# A minibinder against a single-stranded DNA-binding protein

The target was a single-stranded DNA-binding protein from Micrococcales, possibly just one domain of it.

Target sequence: MTDTITLTGLVATEPRHLTTSEGLPIASFRLASTQRRYDRAKQTWLDGETNWYTITAFRQLASNATLSIKKGERVIVTGRLRIKEWTNGERTGTTVDIEAEAIGHDLTWGTAAYVRSVSMATVTSAHQASEPPASDEFPVGAAEDDAPAAADAPAAEPVGAVPF

Starting binder: MDFEELKKVLESGDDYEYSIDDEEKKKEYLYWFWKDDGKYYLQLFSFNKKKIEVDDIEFFVFVETFEELKEIAEERLEILEEEFNQ

In silico complex, binder last:
Amino acid sequence: MTDTITLTGLVATEPRHLTTSEGLPIASFRLASTQRRYDRAKQTWLDGETNWYTITAFRQLASNATLSIKKGERVIVTGRLRIKEWTNGERTGTTVDIEAEAIGHDLTWGTAAYVRSVSMATVTSAHQASEPPASDEFPVGAAEDDAPAAADAPAAEPVGAVPF
Amino acid sequence: MDFEELKKVLESGDDYEYSIDDEEKKKEYLYWFWKDDGKYYLQLFSFNKKKIEVDDIEFFVFVETFEELKEIAEERLEILEEEFNQ
């Protein structure tokens, strides 16, 4: 049985990255998720409690997060929640960890540019027949975010074309 | 574990990793230490040795001083050592 949770919050520490001797990438950072509440009397939003989480990512997600996420940015995280109580002599504490399955920027707070981060040639770009990008810019993401004005079909994307 | 080496590595800004195998339970435990923004961190993982995949995120803590980190690490190592010798 696995508890899955989705959180939004502020990246409170610079993502730390380790590649183990067996070649497994790991990334870790702290997330601050502040609960906001509307105060009817003041007609404004107020900050409530802040919940703290440790976000841990593995494999390709760890590498991508290290390259994409910086302290001070706002993110959305989905993953497996793990809560562990521990005792160390007279010290006690609770570890609240998220084993991330996905991490993205929270676009409520800003914009982001997507770049496919794999180093392999983009062999699945058949929809574009694209040349290798020579650009130093991130905005040349292979995804066509340049939506044509053809509005008839929902983009039930051709769907099997999504690369992994 | 050499705590004098650990302190030296963390103060230099590098990470320190320490692995211990439990052959009977077929697990590997990885201790990952680092220092950031004046705080000392420890994260402990367990891995399935047969599949080389994470079994659990066992422990995460940060403290203000190296001596606090050392105390926590020493006790964690002692607990693990007792389990291996049982």
């Amino acid at each position: 049985m696995t508890d899955t949770i989705t959180l939004t919050g502020l990246v409170a520490t610079e993502p730390r990255h380790l590649t183990t001797s067996e070649g497994l990438p790991i990334a870790s950072f702290r997330l601050a998720s502040t609960q906001r509440r509307y105060d009817r009397a003041k007609q404004t939003w107020l900050d409530g409690e802040t919940n703290w989480y440790t976000i841990t990512a593995f494999r390709q997600l760890a590498s991508n997060a290290t390259l994409s996420i910086k302290k001070g940015e706002r993110v959305i995280v989905t993953g497996r929640l793990r809560i562990k109580e521990w005792t160390n002599g007279e010290r006690t504490g609770t570890t609240v960890d998220i084993e991330a399955e996905a991490i993205g920027h929270d676009l409520t707070w800003g914009t982001a540019a997507y770049v496919r981060s794999v180093s392999m040639a983009t062999v699945t770009s058949a929809h574009q027949a694209s040349e290798p990008p020579a650009s130093d810019e991130f905005p040349v993401g292979a995804a066509e975010d340049d939506a044509p004005a053809a509005a008839d079909a929902p983009a039930a994307e051709p769907v099997g074309a999504v690369p992994f | 574990m050499d705590f004098e080496e650990l302190k030296k590595v963390l103060e230099s800004g590098d990470d320190y990793e320490y692995s211990i195998d439990d052959e009977e339970k077929k697990k590997e435990y990885l201790y990952w230490f680092w220092k950031d923004d004046g705080k000392y961190y420890l994260q402990l993982f367990s891995f399935n040795k047969k599949k080389i995949e994470v079994d659990d995120i066992e422990f995460f803590v940060f403290v203000e001083t190296f001596e606090e980190l050392k105390e926590i690490a020493e006790e964690r190592l002692e607990i693990l050592e007792e389990e291996f010798n049982q």

Every structure and binding effect described here was predicted by computation, not measured.

1. R76E was probably a neutral change. In the binder's second helix, R76 had only grazed target W86, T87 and N88. The glutamate formed a hydrogen bond to N88, but the binder's neighbouring E75 lost its own bond to that residue, so one contact may simply have replaced another. The starting design remained the template, the best design so far.

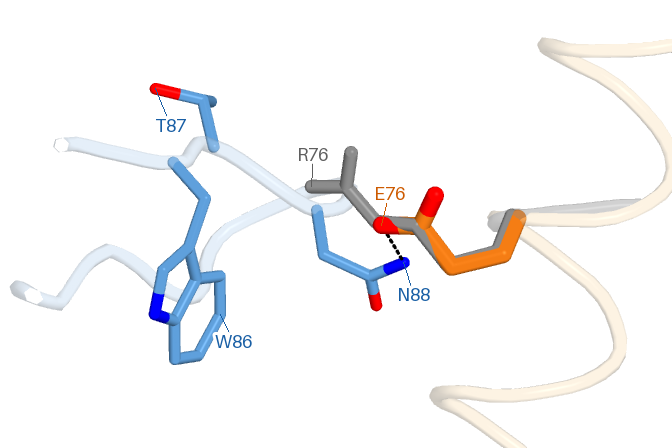
R76E near target W86, T87 and N88, with the old side chain gray, the new one orange and target residues blue. These views use one predicted model apiece and draw its polar contacts as dashes; some don't hold up in repeat predictions, and the text doesn't count them.

2. Given I52L+V54L, the binder was expected to bind the target better. Both swaps lay in its fourth strand. Position 52 traded packing against target E22 for a backbone hydrogen bond to target R59, while the longer side chain at 54 kept target F58 and also reached E99. Elsewhere, binder E17 gained packing on target T20 and hydrogen bonds to S21. The broader interface plausibly helped, though neither swap could be credited alone. This mutant became the template.

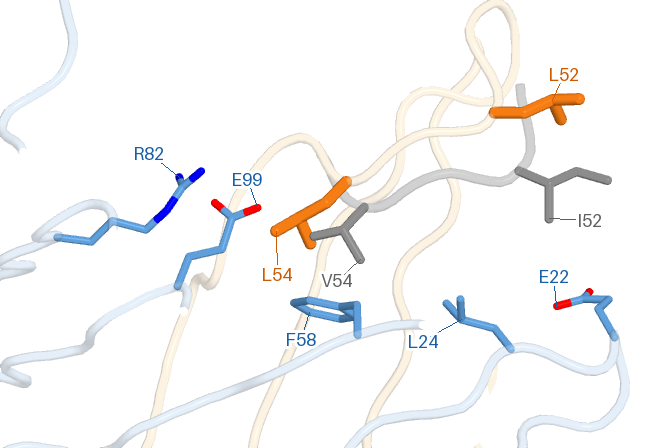
I52L+V54L with target E22, L24, F58, R82 and E99.

3. W32Q+F45L greatly weakened predicted binding. W32, in the binder's second strand, had covered target R16, H17, L18, I26, A27 and S28; glutamine touched only L18. F45, in the third strand, had lain against target I26, T56 and F58; leucine kept only I26. Broad aromatic rings can span several residues on a sheet, and these replacements probably left too much uncovered, although their shares of the loss were unknown. Both swaps were dropped.

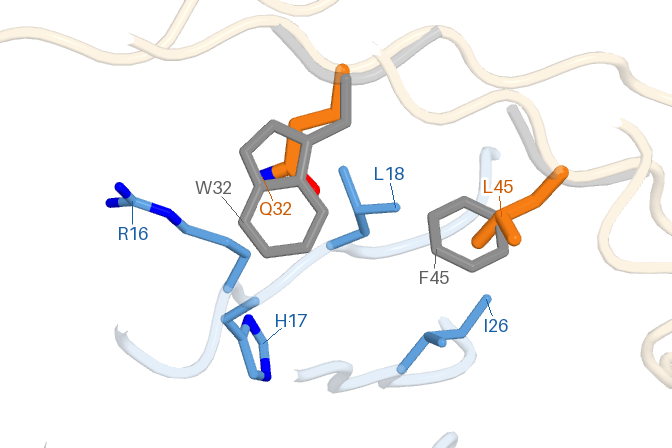
W32Q+F45L, with the old binder laid onto the new pose, beside target R16, H17, L18 and I26.

4. R76E, now made on the new template, was again probably neutral. Here the arginine had hydrogen-bonded to both target N88 and the backbone of T87, and glutamate kept only the N88 bond. An asparagine side chain can both donate and accept hydrogen bonds, which may explain why it accommodated either charge. The template kept R76.

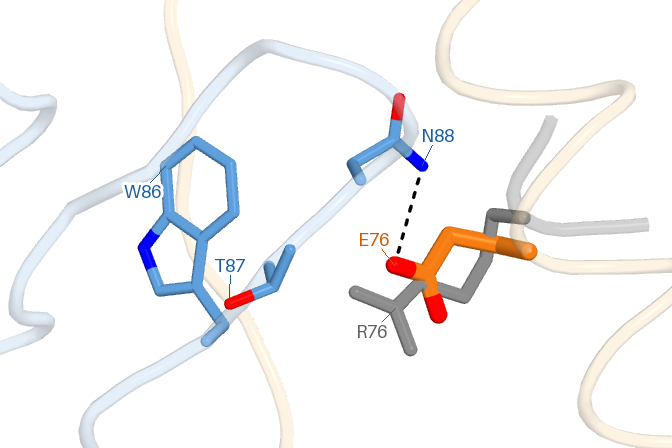
R76E beside target W86, T87 and N88.

5. With Q43L+R76N, the binder was predicted to bind far worse. Q43, in its third strand, had hydrogen-bonded to target S28 and T56, whose hydroxyls leucine could not satisfy and scarcely reached. N76 kept the bond to the target's T87 backbone but not to N88, and binder E71 lost its salt bridge to target R91. Since position 76 had tolerated glutamate, Q43L was the stronger suspect, but it was never tested alone. The mutant was set aside.

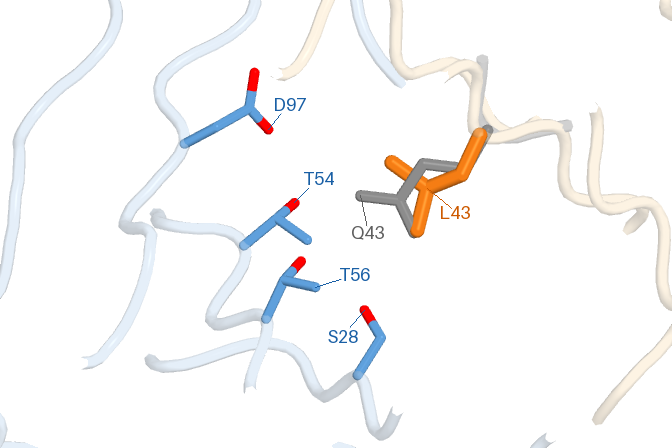
Q43L with target S28, T54, T56 and D97.

6. W34F reduced predicted binding. Both rings at this second-strand position packed against target R16, but binder G13 lost its backbone hydrogen bond to that arginine, and binder E17 lost contacts with target T20 and S21. New contacts, including a salt bridge from binder D36 to target K71, did not compensate. Tryptophan's larger face may have held R16 in a position that suited the surrounding contacts, and W34 was retained.

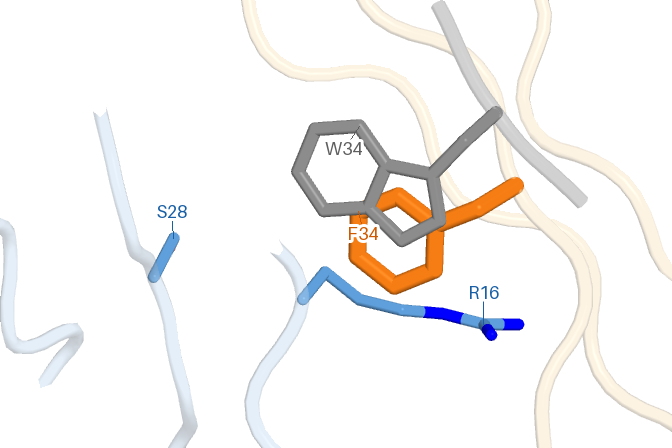
W34F beside target R16 and S28.

7. I57L gave what was predicted to be a much worse binder. From the fourth strand, isoleucine had touched target T56, R82, D97 and E99, whereas leucine reached only R82 and D97. Binder E17 also came away from target T20 and S21. The two side chains are the same size, but isoleucine branches closer to the backbone and favours strands, so shape seemed to matter here beyond hydrophobicity. The template kept I57.

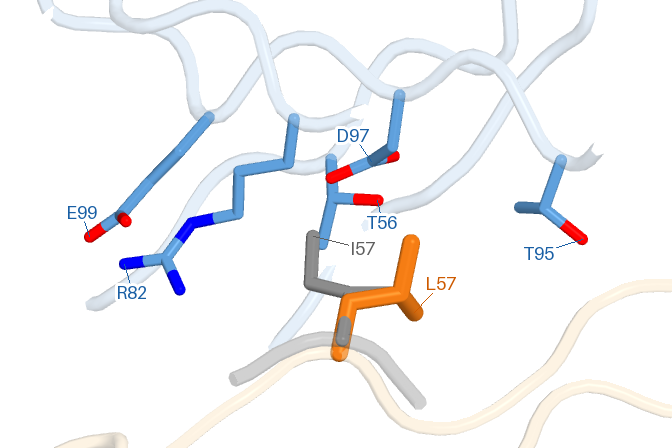
I57L among target T56, R82, T95, D97 and E99.

8. Given E75K, the binder was expected to bind about as well as before. In the second helix, E75 had packed on and hydrogen-bonded to target N88 and formed a salt bridge with R91. Lysine only packed against N88 and G89. Meanwhile, binder D37 gained a salt bridge to target K71, and binder I79 met N88. Either these gains offset the losses or the original bonds contributed little. The swap was not kept.

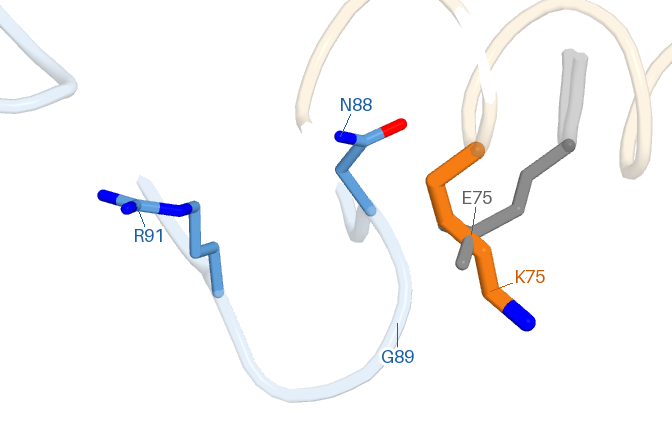
E75K near target N88, G89 and R91.

9. D15F+R76F sharply weakened predicted binding. D15, in a binder loop, had formed a salt bridge with target R16, and R76 had hydrogen-bonded to target T87 and N88. Phenylalanine's side chain can make neither kind of bond. The mutant could not be placed reliably on the target, so there were no new contacts to interpret and no way to divide the blame. It was discarded.

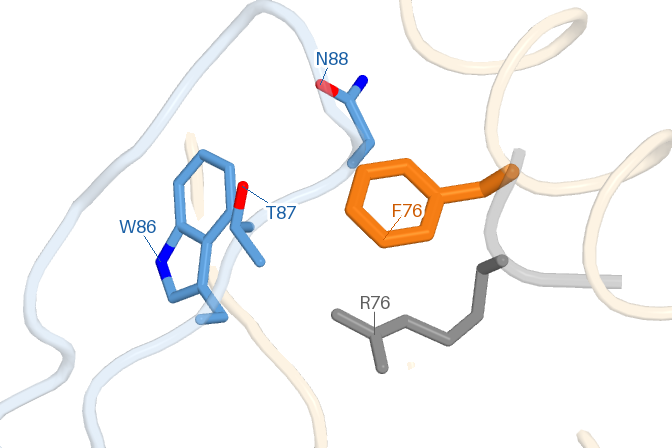
R76F with target W86, T87 and N88.

10. E17H was modelled as a worse binder. From the binder's first strand, glutamate had packed on target T20 and hydrogen-bonded to both the backbone and side chain of S21. Histidine rested against target L18 instead. The bond from binder G13 to target R16 also disappeared, as did packing between binder I57 and target T56. A carboxylate is well suited to accepting bonds from a backbone amide and a serine hydroxyl, which may explain the preference. E17 stayed.

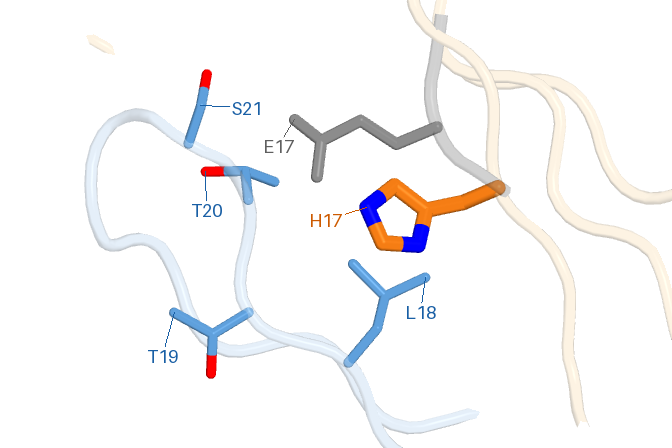
E17H beside target L18, T19, T20 and S21.

11. With D15E+E75R, the binder was predicted to bind much less well. The longer E15 preserved the salt bridge to target R16 and packed against it, yet binder G13 lost its bond to R16 and binder E17 lost contacts with target T20 and S21. R75 kept only packing on target N88, giving up the hydrogen bond there and the salt bridge to R91. Lysine had been tolerated at 75, so charge reversal alone seemed an unlikely explanation. The extra length at 15 may have disturbed the loop, but this was not isolated. Neither swap was kept.

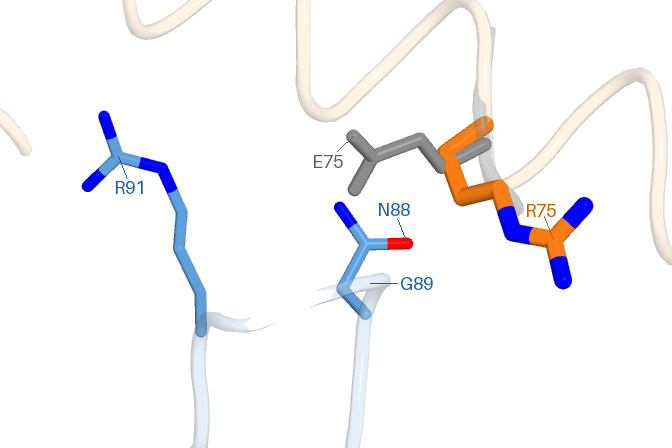
E75R near target N88, G89 and R91.

12. F59M strengthened predicted binding. This fourth-strand position packed against target W86 before and after the swap, and binder I79 gained a contact with target N88. Flexible methionine often fits well against aromatic rings and may have settled more comfortably on the tryptophan, though the contacts alone did little to explain the gain. This mutant became the template, carrying I52L+V54L+F59M.

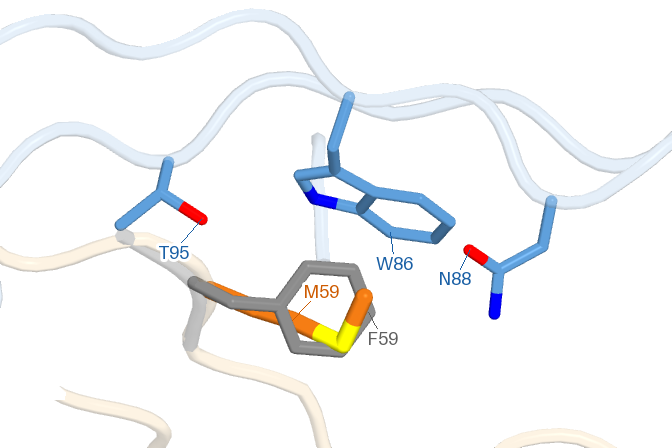
F59M with target W86, N88 and T95.

13. Y31F+W34F was expected to be a worse binder. Both swaps sat in the second strand, where position 31 made no consistent target contact with either side chain. F34 still packed on target R16, but binder G13 again lost its bond to R16, and binder E17 lost contacts with target T20 and S21. This echoed W34F alone on the earlier template, suggesting that the smaller ring was enough to explain the decline. The template was unchanged.

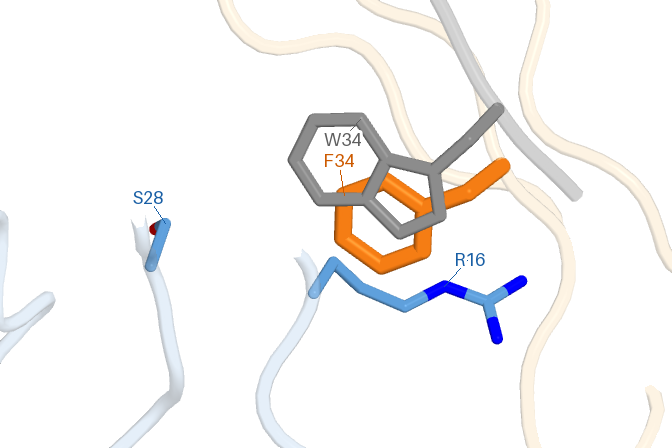
W34F next to target R16 and S28.

14. Given F47I+F62I, the binder was predicted to bind less well. F47, in the third strand, had spanned target L24 and F58, while isoleucine reached only L24. F62, in the fourth, had packed on E157 and V159 in the target's tail, while isoleucine merely brushed target R30. Binder G13 and E17 also lost contacts around target R16, T20 and S21. Either missing ring could have mattered, and this mutant alone could not distinguish them. It was not carried forward.

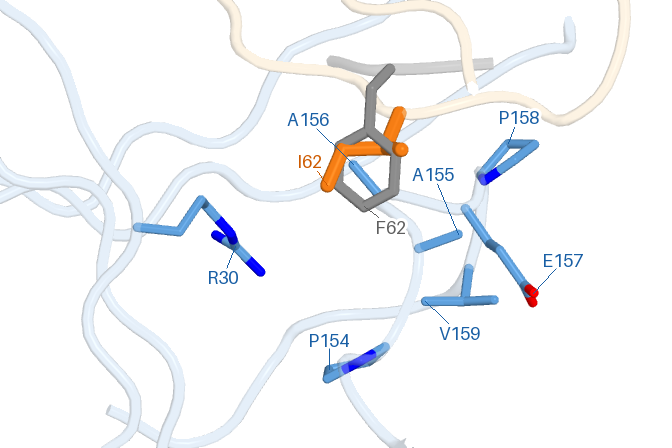
F62I with target R30 and the stretch from P154 to V159.

15. E17K weakened predicted binding. Lysine gave up glutamate's contacts with target T20 and S21 and bonded to the backbone of T19 instead, and binder G13 lost its bond to target R16. A close approach of like charges, binder E28 and target E22, was relieved, apparently without making up the difference. As with histidine, losing the carboxylate that engaged S21 was a plausible cause. The template kept E17.

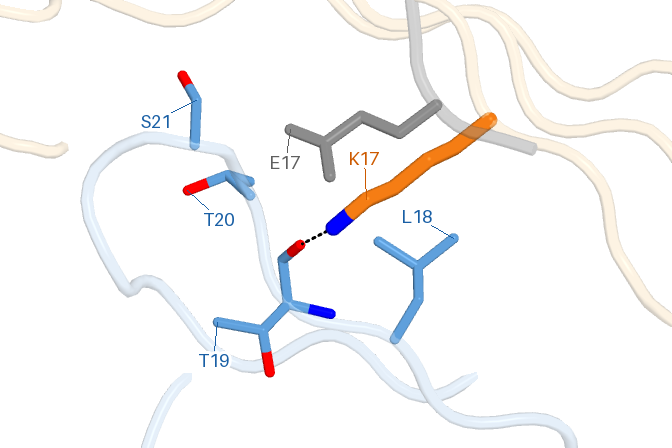
E17K beside target L18, T19, T20 and S21.

16. F62I on its own was probably a neutral change. Isoleucine left target E157 and V159 and packed against R30, while binder F60 added packing on target T95. The tail contacts therefore looked replaceable. This pointed to F47I as the likelier source of the loss in mutant 14, although the two swaps could have acted together. F62 remained in the template.

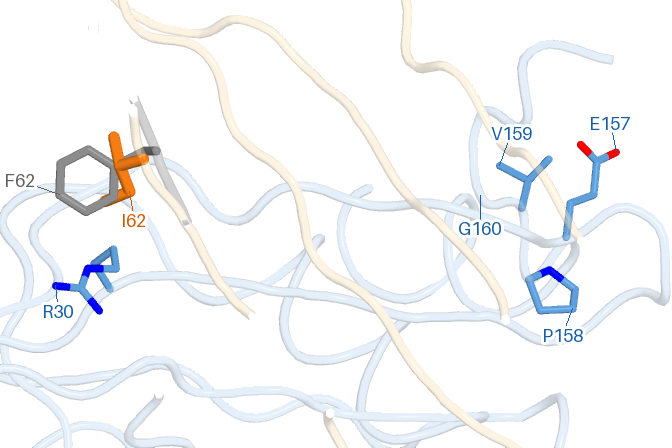
F62I near target R30, E157, P158, V159 and G160.

17. With E17K+K26G, the binder was expected to bind worse. K17 again bonded to the target's T19 backbone in place of the contacts with T20 and S21, and binder G13 again lost its bond to target R16. Position 26, in the binder's second strand, had no lasting target contact as lysine or glycine. The resemblance to E17K alone suggested that this swap accounted for the decline. The mutant was dropped.

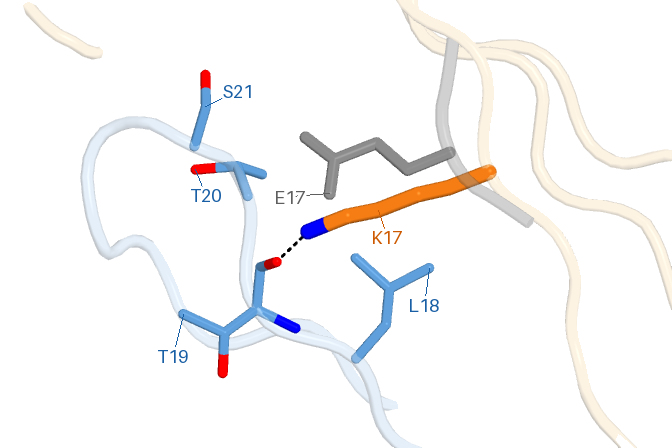
E17K with target L18, T19, T20 and S21.

The best design overall was mutant 12, carrying I52L+V54L+F59M. It was predicted to bind better than the starting design, with a confidently modelled interface.

Final binder: MDFEELKKVLESGDDYEYSIDDEEKKKEYLYWFWKDDGKYYLQLFSFNKKKLELDDIEMFVFVETFEELKEIAEERLEILEEEFNQ

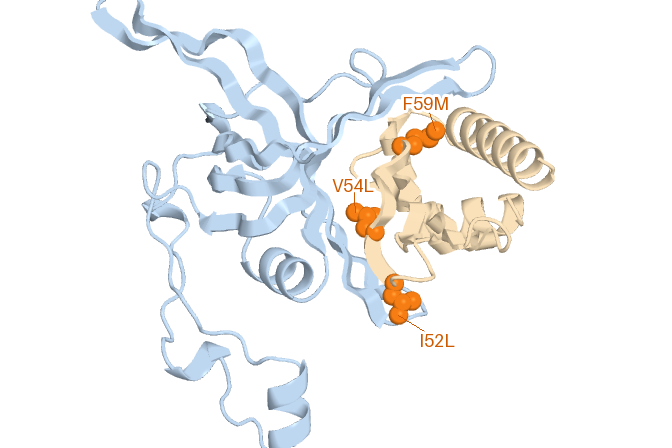
The whole final complex, with the target pale blue, the binder pale orange and side chains that differ from the start as orange spheres.

For this target, the predictions favoured a binder sheet with broad aromatic side chains: W32 over the target surface around L18 and I26, W34 against target R16, and F45 and F47 against the patch formed by target L24, I26 and F58. Among these, binder Q43 supplied a polar partner for target S28 and T56. Only W34 was tested alone, so the case for the others rested on paired swaps and contacts. In the fourth strand, the preferred residues were isoleucine at 57, methionine against target W86 at 59, and leucines, as a pair, at 52 and 54.

At the edge of the interface, the predictions favoured glutamate at binder position 17 for target S21, and probably aspartate at 15 beside target R16. Binder D56, E58 and E71 formed salt bridges with target R82, K84 and R91, but were never varied. Binder positions 62, 75 and 76 each tolerated a substantial swap. The changes to avoid were shrinking the central aromatics, replacing polar contacts with hydrophobic side chains, and loosening the hold of binder G13 and E17 on target R16, T20 and S21, which recurred in many mutants with weaker predicted binding. Even swaps as conservative as W34F and I57L were predicted to be costly.